# Designing a nanobody against a bacterial NADP oxidoreductase

Our target is a bacterial NADP oxidoreductase: MALGHAQALADKVVVDICNPVDFSTFDSLVTPPGVATATLIAAEAPEARFVKAFNTTFAGTLAGGEVDGQPLDVFIATDDEAARTTVTEFVQSAGLNPVDCGPLRRAVELEAFQFVHMTLQDRLGLNWSSAIKILA

Our starting binder is this nanobody: QVQLQESGGGLVQAGGSLRLSCVASGRISRISNMVWFRQAPGKERKFVAAIWGGMINYAESVKGRFTISRDNAKNTVHLQMNSLKPEDTAVYYCHSKDFRTDDDYWGKGTQVTVSS

In silico complex, binder last:
């Protein structure tokens, strides 16, 4: 598991990999509409350099670093420019493709889209081995 | 048709342990999610623990005491319950959602009774 071991690094870059699924229903995230879990966590730790990343990557797929012969995309959202650079360089060093999504508030959309991606595992029989990738 | 069957409930003294199992049968091999709920007499059914793909989550009241695990070869999900308390007394149900059909499947439940 990359930086997503739920360990806070004091005075360091903190990477949020989470998707806050409501496991009681499997029909929603637990946060209010339009509110990212990443934003709520960042507000509780204002001294941390908070980055949303890796939330769209399943652990098994990440271990291999690719899907369908292509490197995985890692979507990165943060309000901290130095932290963005650090995580981008880490992603590149791992042989993965960093995708700069802009400000931390983009975590709303990243969490929501990954929720859909998770439901597709069962609906389409993808066996938790698929990935979200920008093809251009 | 999908069927879920719980087992492993019983009477245990506070501080004891039980291991629940939920066995899925029928065409459930495509379903990668399973949730344990519990319902105490006169109360609403409450979330206990879930596994979905590689993701696991617990209700705050059971964190550190309960462990959910899956045996894909046997199409079975387990709930290891340690350090049991009287407030854990309930009927425990397993649940799965089939995202292809949007159907919900529930087991018949297994009684867990923790005596003080």
């Amino acid at each position: 598991m990359a930086l997503g071991h739920a360990q806070a690094l004091a005075d360091k870059v903190v990477v949020d990999i989470c998707n806050p699924v409501d496991f009681s229903t499997f029909d929603s995230l637990v946060t209010p509409p339009g509110v990212a879990t990443a934003t709520l966590i960042a507000a509780e730790a204002p001294e941390a350099r908070f980055v949303k990343a890796f939330n769209t990557t399943f652990a098994g797929t990440l271990a291999g670093g690719e899907v369908d012969g292509q490197p995985l995309d890692v979507f990165i959202a943060t309000d901290d420019e130095a932290a963005r650079t650090t995580v981008t360089e880490f992603v590149q060093s791992a042989g993965l493709n960093p995708v700069d999504c802009g400000p931390l508030r983009r975590a709303v959309e990243l969490e929501a889209f990954q929720f859909v991606h998770m439901t597709l595992q069962d609906r389409l029989g993808l066996n938790w081995s698929s990935a979200i990738k920008i093809l251009a | 048709q999908v069927q879920l069957q719980e087992s492993g409930g019983g009477l245990v003294q506070a501080g004891g342990s039980l291991r629940l199992s939920c066995v899925a049968s029928g065409r459930i091999s495509r379903i990668s999610n399973m949730v344990w709920f519990r319902q105490a007499p006169g109360k609403e059914r409450k979330f206990v623990a879930a596994i979905w793909g590689g993701m696991i989550n617990y209700a705050e009241s059971v964190k550190g005491r309960f462990t959910i695990s899956r045996d894909n070869a046997k199409n079975t999900v387990h709930l290891q319950m340690n350090s049991l308390k009287p407030e854990d007394t309930a009927v425990y149900y397993c649940h799965s959602k089939d995202f292809r059909t949007d159907d919900d499947y529930w087991g018949k439940g297994t009684q867990v009774t923790v005596s003080s």

Every structure and binding outcome here is predicted by computer, and none is measured.

## Step 1: K97P and F99S

We begin with binder residues K97 and F99, which both lean on target F26. F99 also touches target T119 and D122, and its backbone hydrogen-bonds to R123. With K97P and F99S, the binder is predicted to bind less readily. No reliable pose emerges, perhaps because proline constrains the CDR3 loop while serine offers little surface.

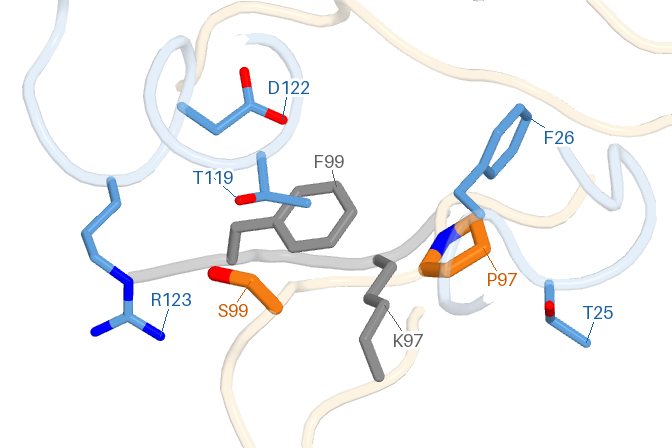
K97P and F99S near target F26, T119 and D122, with old side chains gray, new ones orange and target residues blue. In every panel, a dashed line is a polar contact in that particular model; some don't hold up in repeat predictions, and the text doesn't count them.

## Step 2: S32R and F99V

Binder S32 hydrogen-bonds to target D122 and W128, while F99 spans target F26, T119 and D122. If we make S32R and F99V, the binder is expected to bind worse. Its placement becomes uncertain; arginine may crowd the site, or valine may fall short.

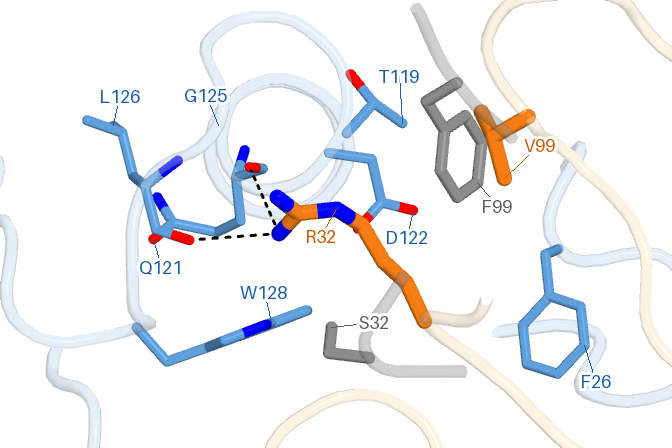
S32R and F99V near target F26, D122 and W128.

## Step 3: V35Y and R100Q

Binder V35 rests against target F26, and R100 grazes target R123. What V35Y and R100Q produce is weaker predicted binding. We get no dependable complex, though tyrosine plausibly needs more room than target F26 leaves.

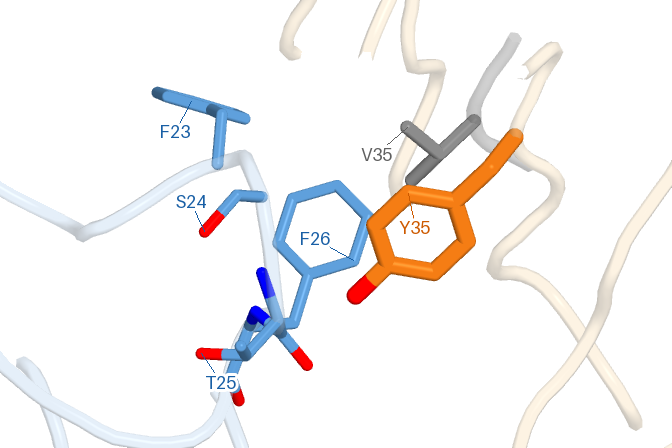
V35Y beside target F23 through F26.

## Step 4: S32W and F99L

We return to binder S32, bonded to target D122 and W128, and F99, lying across target F26, T119 and D122. The S32W and F99L variant performs worse in prediction than the reference, our best design so far and still the starting sequence. Again the pose is unresolved, and either added bulk or the lost phenyl ring could be responsible.

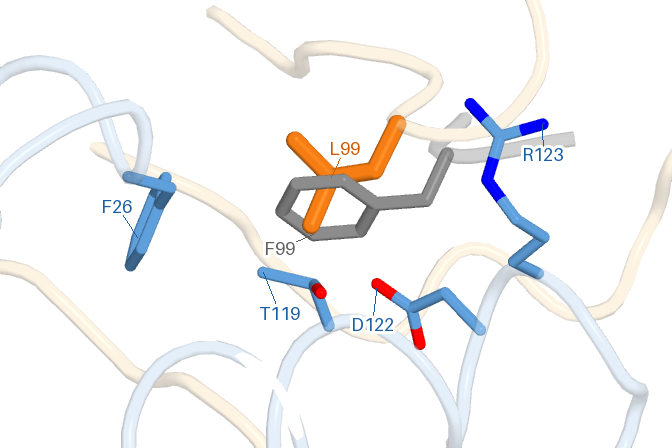
F99L near target F26, T119, D122 and R123.

## Step 5: I31L and V35A

In CDR1, I31 has no lasting target contact, and V35 meets target F26. With I31L and V35A, the binder is predicted to bind far more readily, so this becomes the reference.

L31 only brushes target D122, while A35 still touches target F26. Binder A50 now reaches F26 too, and K97 meets target D27, although binder D102 brings a like charge near that aspartate. Alanine may let the target loop settle closer, but we cannot separate the two mutations.

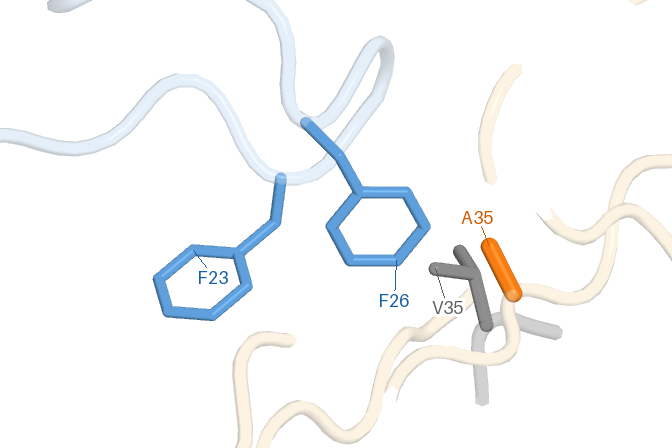
V35A beside target F23 and F26.

## Step 6: W52F and M55Q

In CDR2, W52 contacts target V21, F23, F26, F115, M118, T119 and W128, and hydrogen-bonds to D122. Binder M55 touches target F23, M118 and W128. If we make W52F and M55Q, the binder is expected to bind worse.

F52 retains only target F23, F26, M118 and W128, and Q55 only F23. Phenylalanine lacks the indole's hydrogen-bond donor and glutamine is polar, so together they probably cover this oily patch less well.

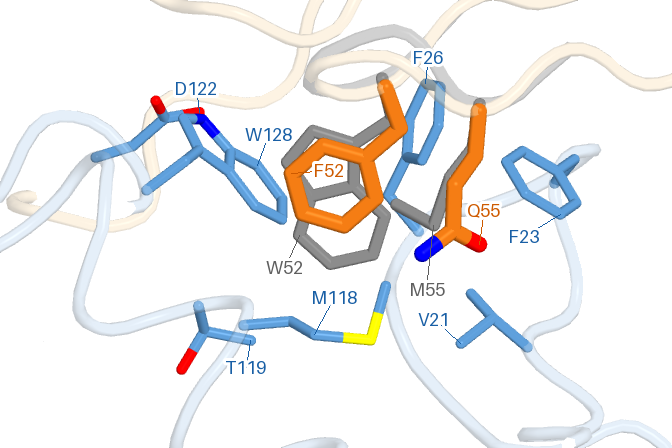
W52F and M55Q among target F23, F26, M118, D122 and W128.

## Step 7: S32T and H95K

Binder S32 hydrogen-bonds to target D122 and W128, and H95, in CDR3, sits against target F26. What S32T and H95K produce is tighter predicted binding, and we carry both forward.

T32 keeps the hydrogen bonds and adds packing against target D122, while K95 bonds to the backbone of target S24. Threonine's extra methyl, lysine's reach, or both may help.

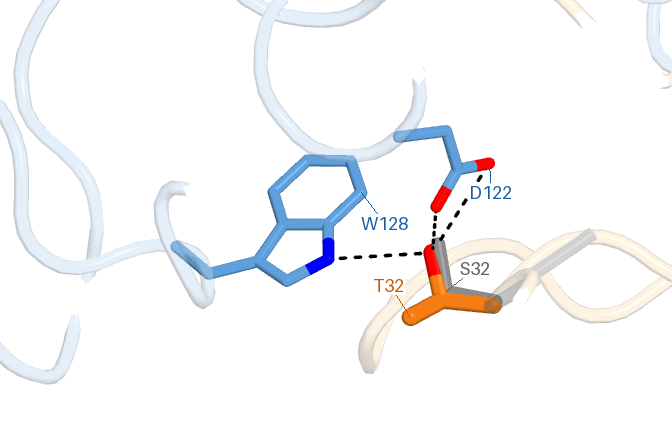
S32T beside target D122 and W128.

## Step 8: M34K and F99H

Binder M34 skims target F26, while F99 lies against target F26, T119, D122 and R123. The M34K and F99H variant performs better in prediction than the reference, and replaces it.

K34 remains peripheral. H99 hydrogen-bonds to the backbone of target F26, keeping the T119 contact and the backbone bond to R123. Binder R30 gains a bond to the backbone of target D122, while K97 loses a salt bridge to target D27. A polar ring may suit position 99, though M34K could contribute.

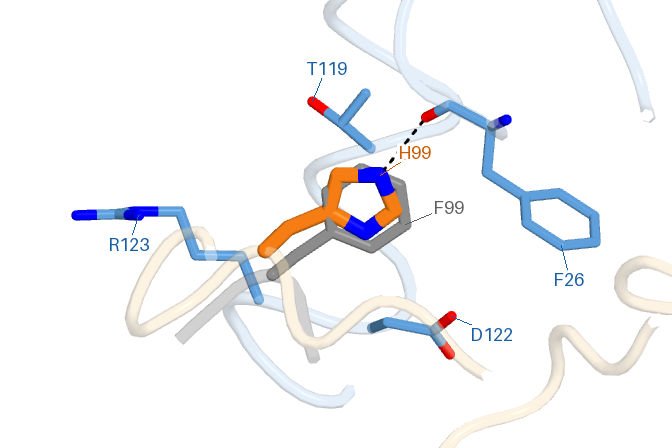
F99H near target F26, T119, D122 and R123.

## Step 9: R30K and G53L

Binder R30 bonds to the backbone of target D122, and G53 just reaches target W128. With R30K and G53L, the binder is predicted to bind less readily.

K30 disengages and L53 presses on target W128. Despite new contacts from binder K97 and R100, T32 and N33 lose their hydrogen bonds to target D122, which suggests that CDR1 shifts.

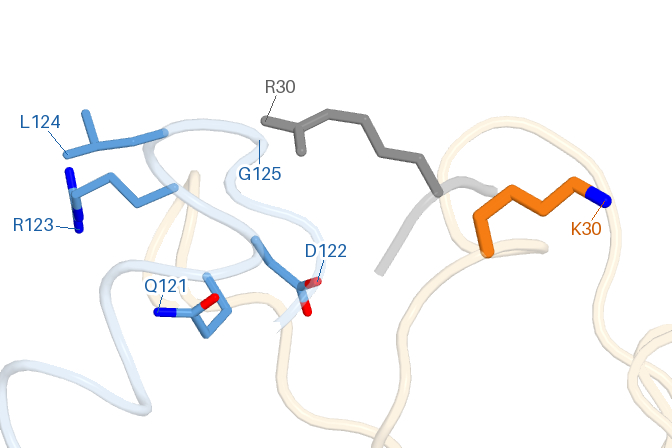
R30K near target Q121 through G125.

## Step 10: G53I and R100P

Binder G53 grazes target W128, and R100 rests on target R123. If we make G53I and R100P, the binder is expected to bind far worse. No convincing pose remains. Replacing glycine and introducing proline both restrict the backbone, which might distort these loops.

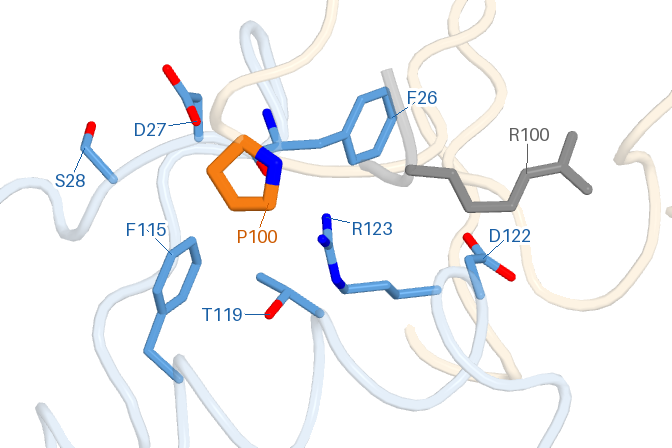
R100P laid onto the earlier design's pose, near target F26, D122 and R123.

## Step 11: R30S and K97R

Binder R30 holds the backbone of target D122, and K97 touches target F26 and D27. What R30S and K97R produce is essentially unaltered predicted binding, so the reference stays.

R97 keeps those contacts and adds a salt bridge to target D27. S30 only brushes target D122, and binder N33 loses its bond there. The gains and losses may cancel.

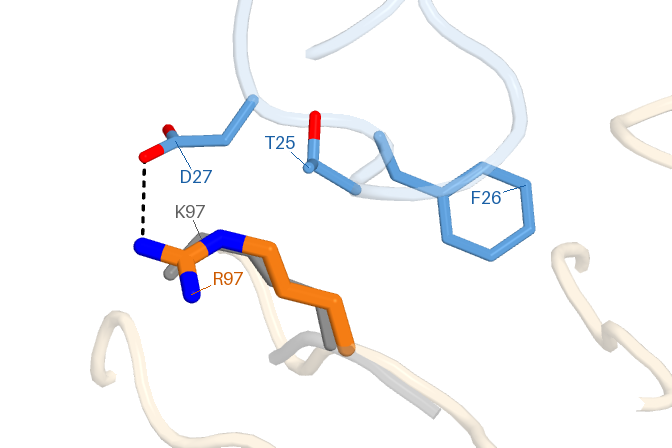
K97R beside target T25, F26 and D27.

## Step 12: L31F and G53I

Binder L31 lies against target D122, and G53 skims target W128. The L31F and G53I variant performs worse in prediction than the reference.

I53 meets target W128, but F31 hardly reaches D122, and binder R30 and N33 lose their bonds to it. The new packing apparently fails to repay a looser CDR1.

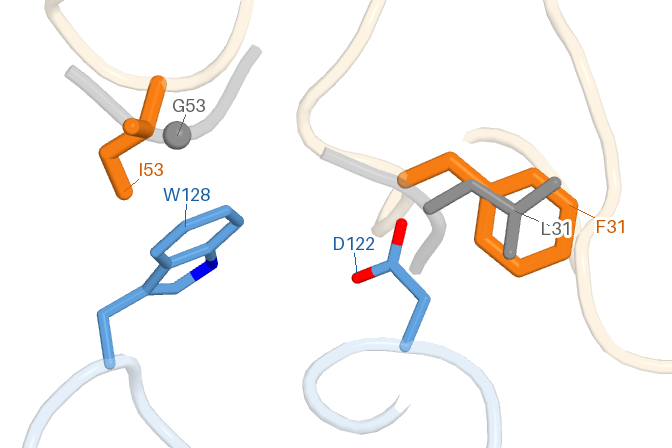
L31F and G53I near target D122 and W128.

## Step 13: L31N and A35M

Binder L31 contacts target D122, and A35 contacts target F26. With L31N and A35M, the binder is predicted to bind less readily.

N31 only grazes target D122, while M35 spreads across target S24, T25 and F26. CDR3 gains polar contacts, but binder R30, W52 and K97 lose their hold on target D122, F23 and F26, respectively. Methionine may wedge the target loop away, consistent with V35Y.

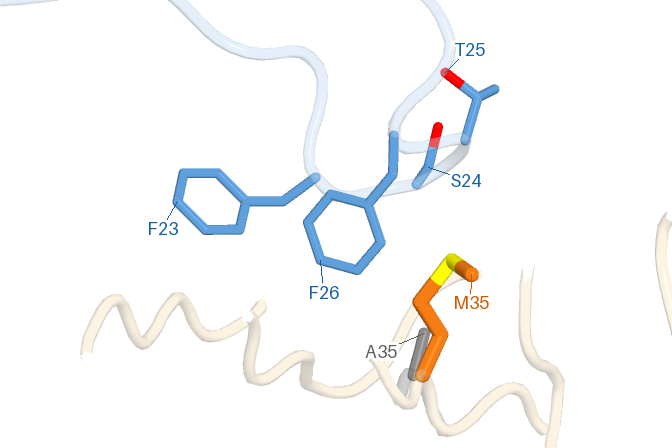
A35M beside target F23 through F26.

## Step 14: N33Y and K97H

Binder N33 touches target F26 and bonds to D122, while K97 meets target F26 and D27. If we make N33Y and K97H, the binder is expected to bind far worse. Without a trustworthy pose, we can only suspect that the new rings crowd target F26.

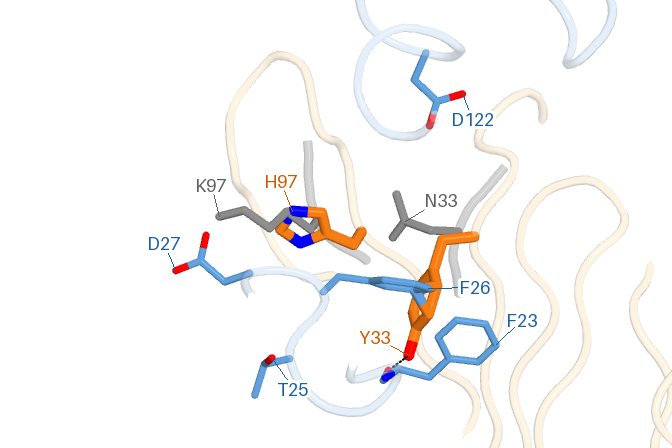
N33Y and K97H near target F26, D27 and D122.

## Step 15: R30I and G53E

Again, binder R30 bonds to the backbone of target D122, and G53 brushes target W128. What R30I and G53E produce is about the same predicted binding, so we keep the reference.

I30 scarcely meets target D122, and binder N33 loses its bond there. New packing may compensate: E53 on target W128, H99 on target F26 and R100 on target D122. Glycine at 53 therefore seems replaceable.

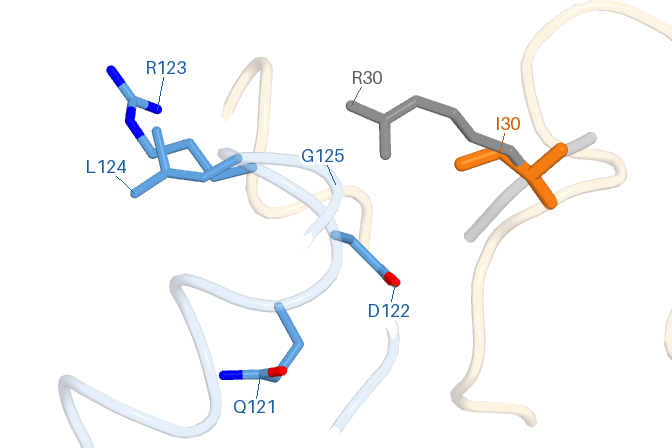
R30I near target Q121 through G125.

## Step 16: N33R and H99I

Binder N33 bridges target F26 and D122, while H99 bonds to target F26 and R123 and touches T119. The N33R and H99I variant performs far worse in prediction than the reference.

R33 gains a salt bridge to target D122 and a bond to the T119 backbone, but approaches positively charged R123. I99 loses the bond to target F26, and binder R30, L31 and T32 lose contacts with target D122. Repulsion and these losses probably outweigh the salt bridge.

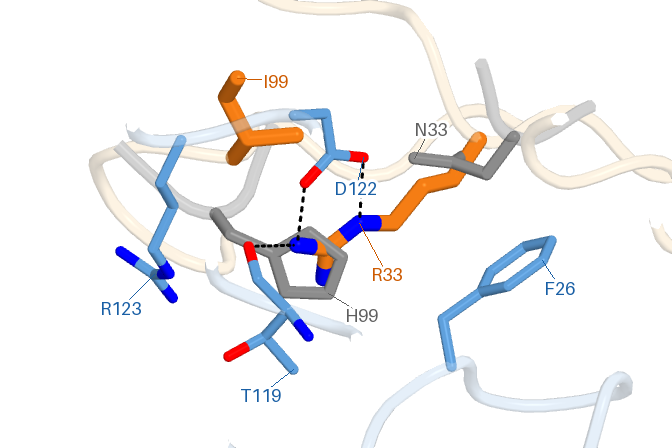
N33R and H99I among target F26, T119, D122 and R123.

## What this target wants

Our best design comes from step 8 and carries I31L, S32T, M34K, V35A, H95K and F99H. It is predicted to bind far better than the start.

Here is its sequence: QVQLQESGGGLVQAGGSLRLSCVASGRISRLTNKAWFRQAPGKERKFVAAIWGGMINYAESVKGRFTISRDNAKNTVHLQMNSLKPEDTAVYYCKSKDHRTDDDYWGKGTQVTVSS

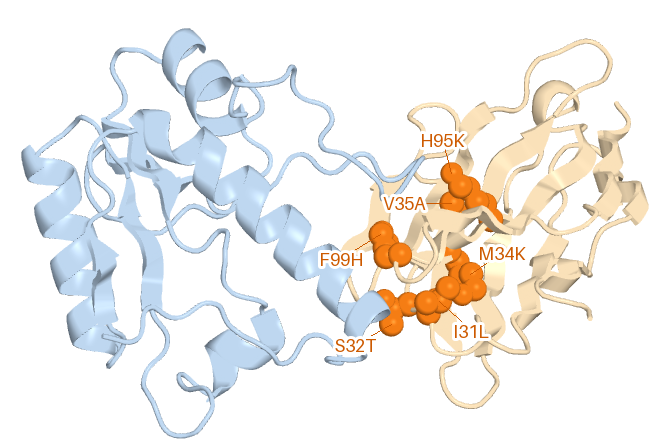
The final complex, with the target pale blue, the binder pale orange and side chains that differ from the start as orange spheres.

So what do we take home? The predictions favor hydrophobic cover over target F23, F26, M118 and W128, centered on binder W52 and M55, with framework F37 and F47 near target S24. They favor a small side chain at binder position 35, and compact polar residues, T32 and N33, facing target D122. In CDR3, they favor K95 and H99, which hydrogen-bond to the target's backbone, and a long, positive side chain at 97.

They disfavor bulk at binder positions 32, 33 and 35, serine or aliphatic residues at 99, leucine or isoleucine at 53, and proline at 97 or 100. Because the mutations come in pairs, each of these preferences remains an inference.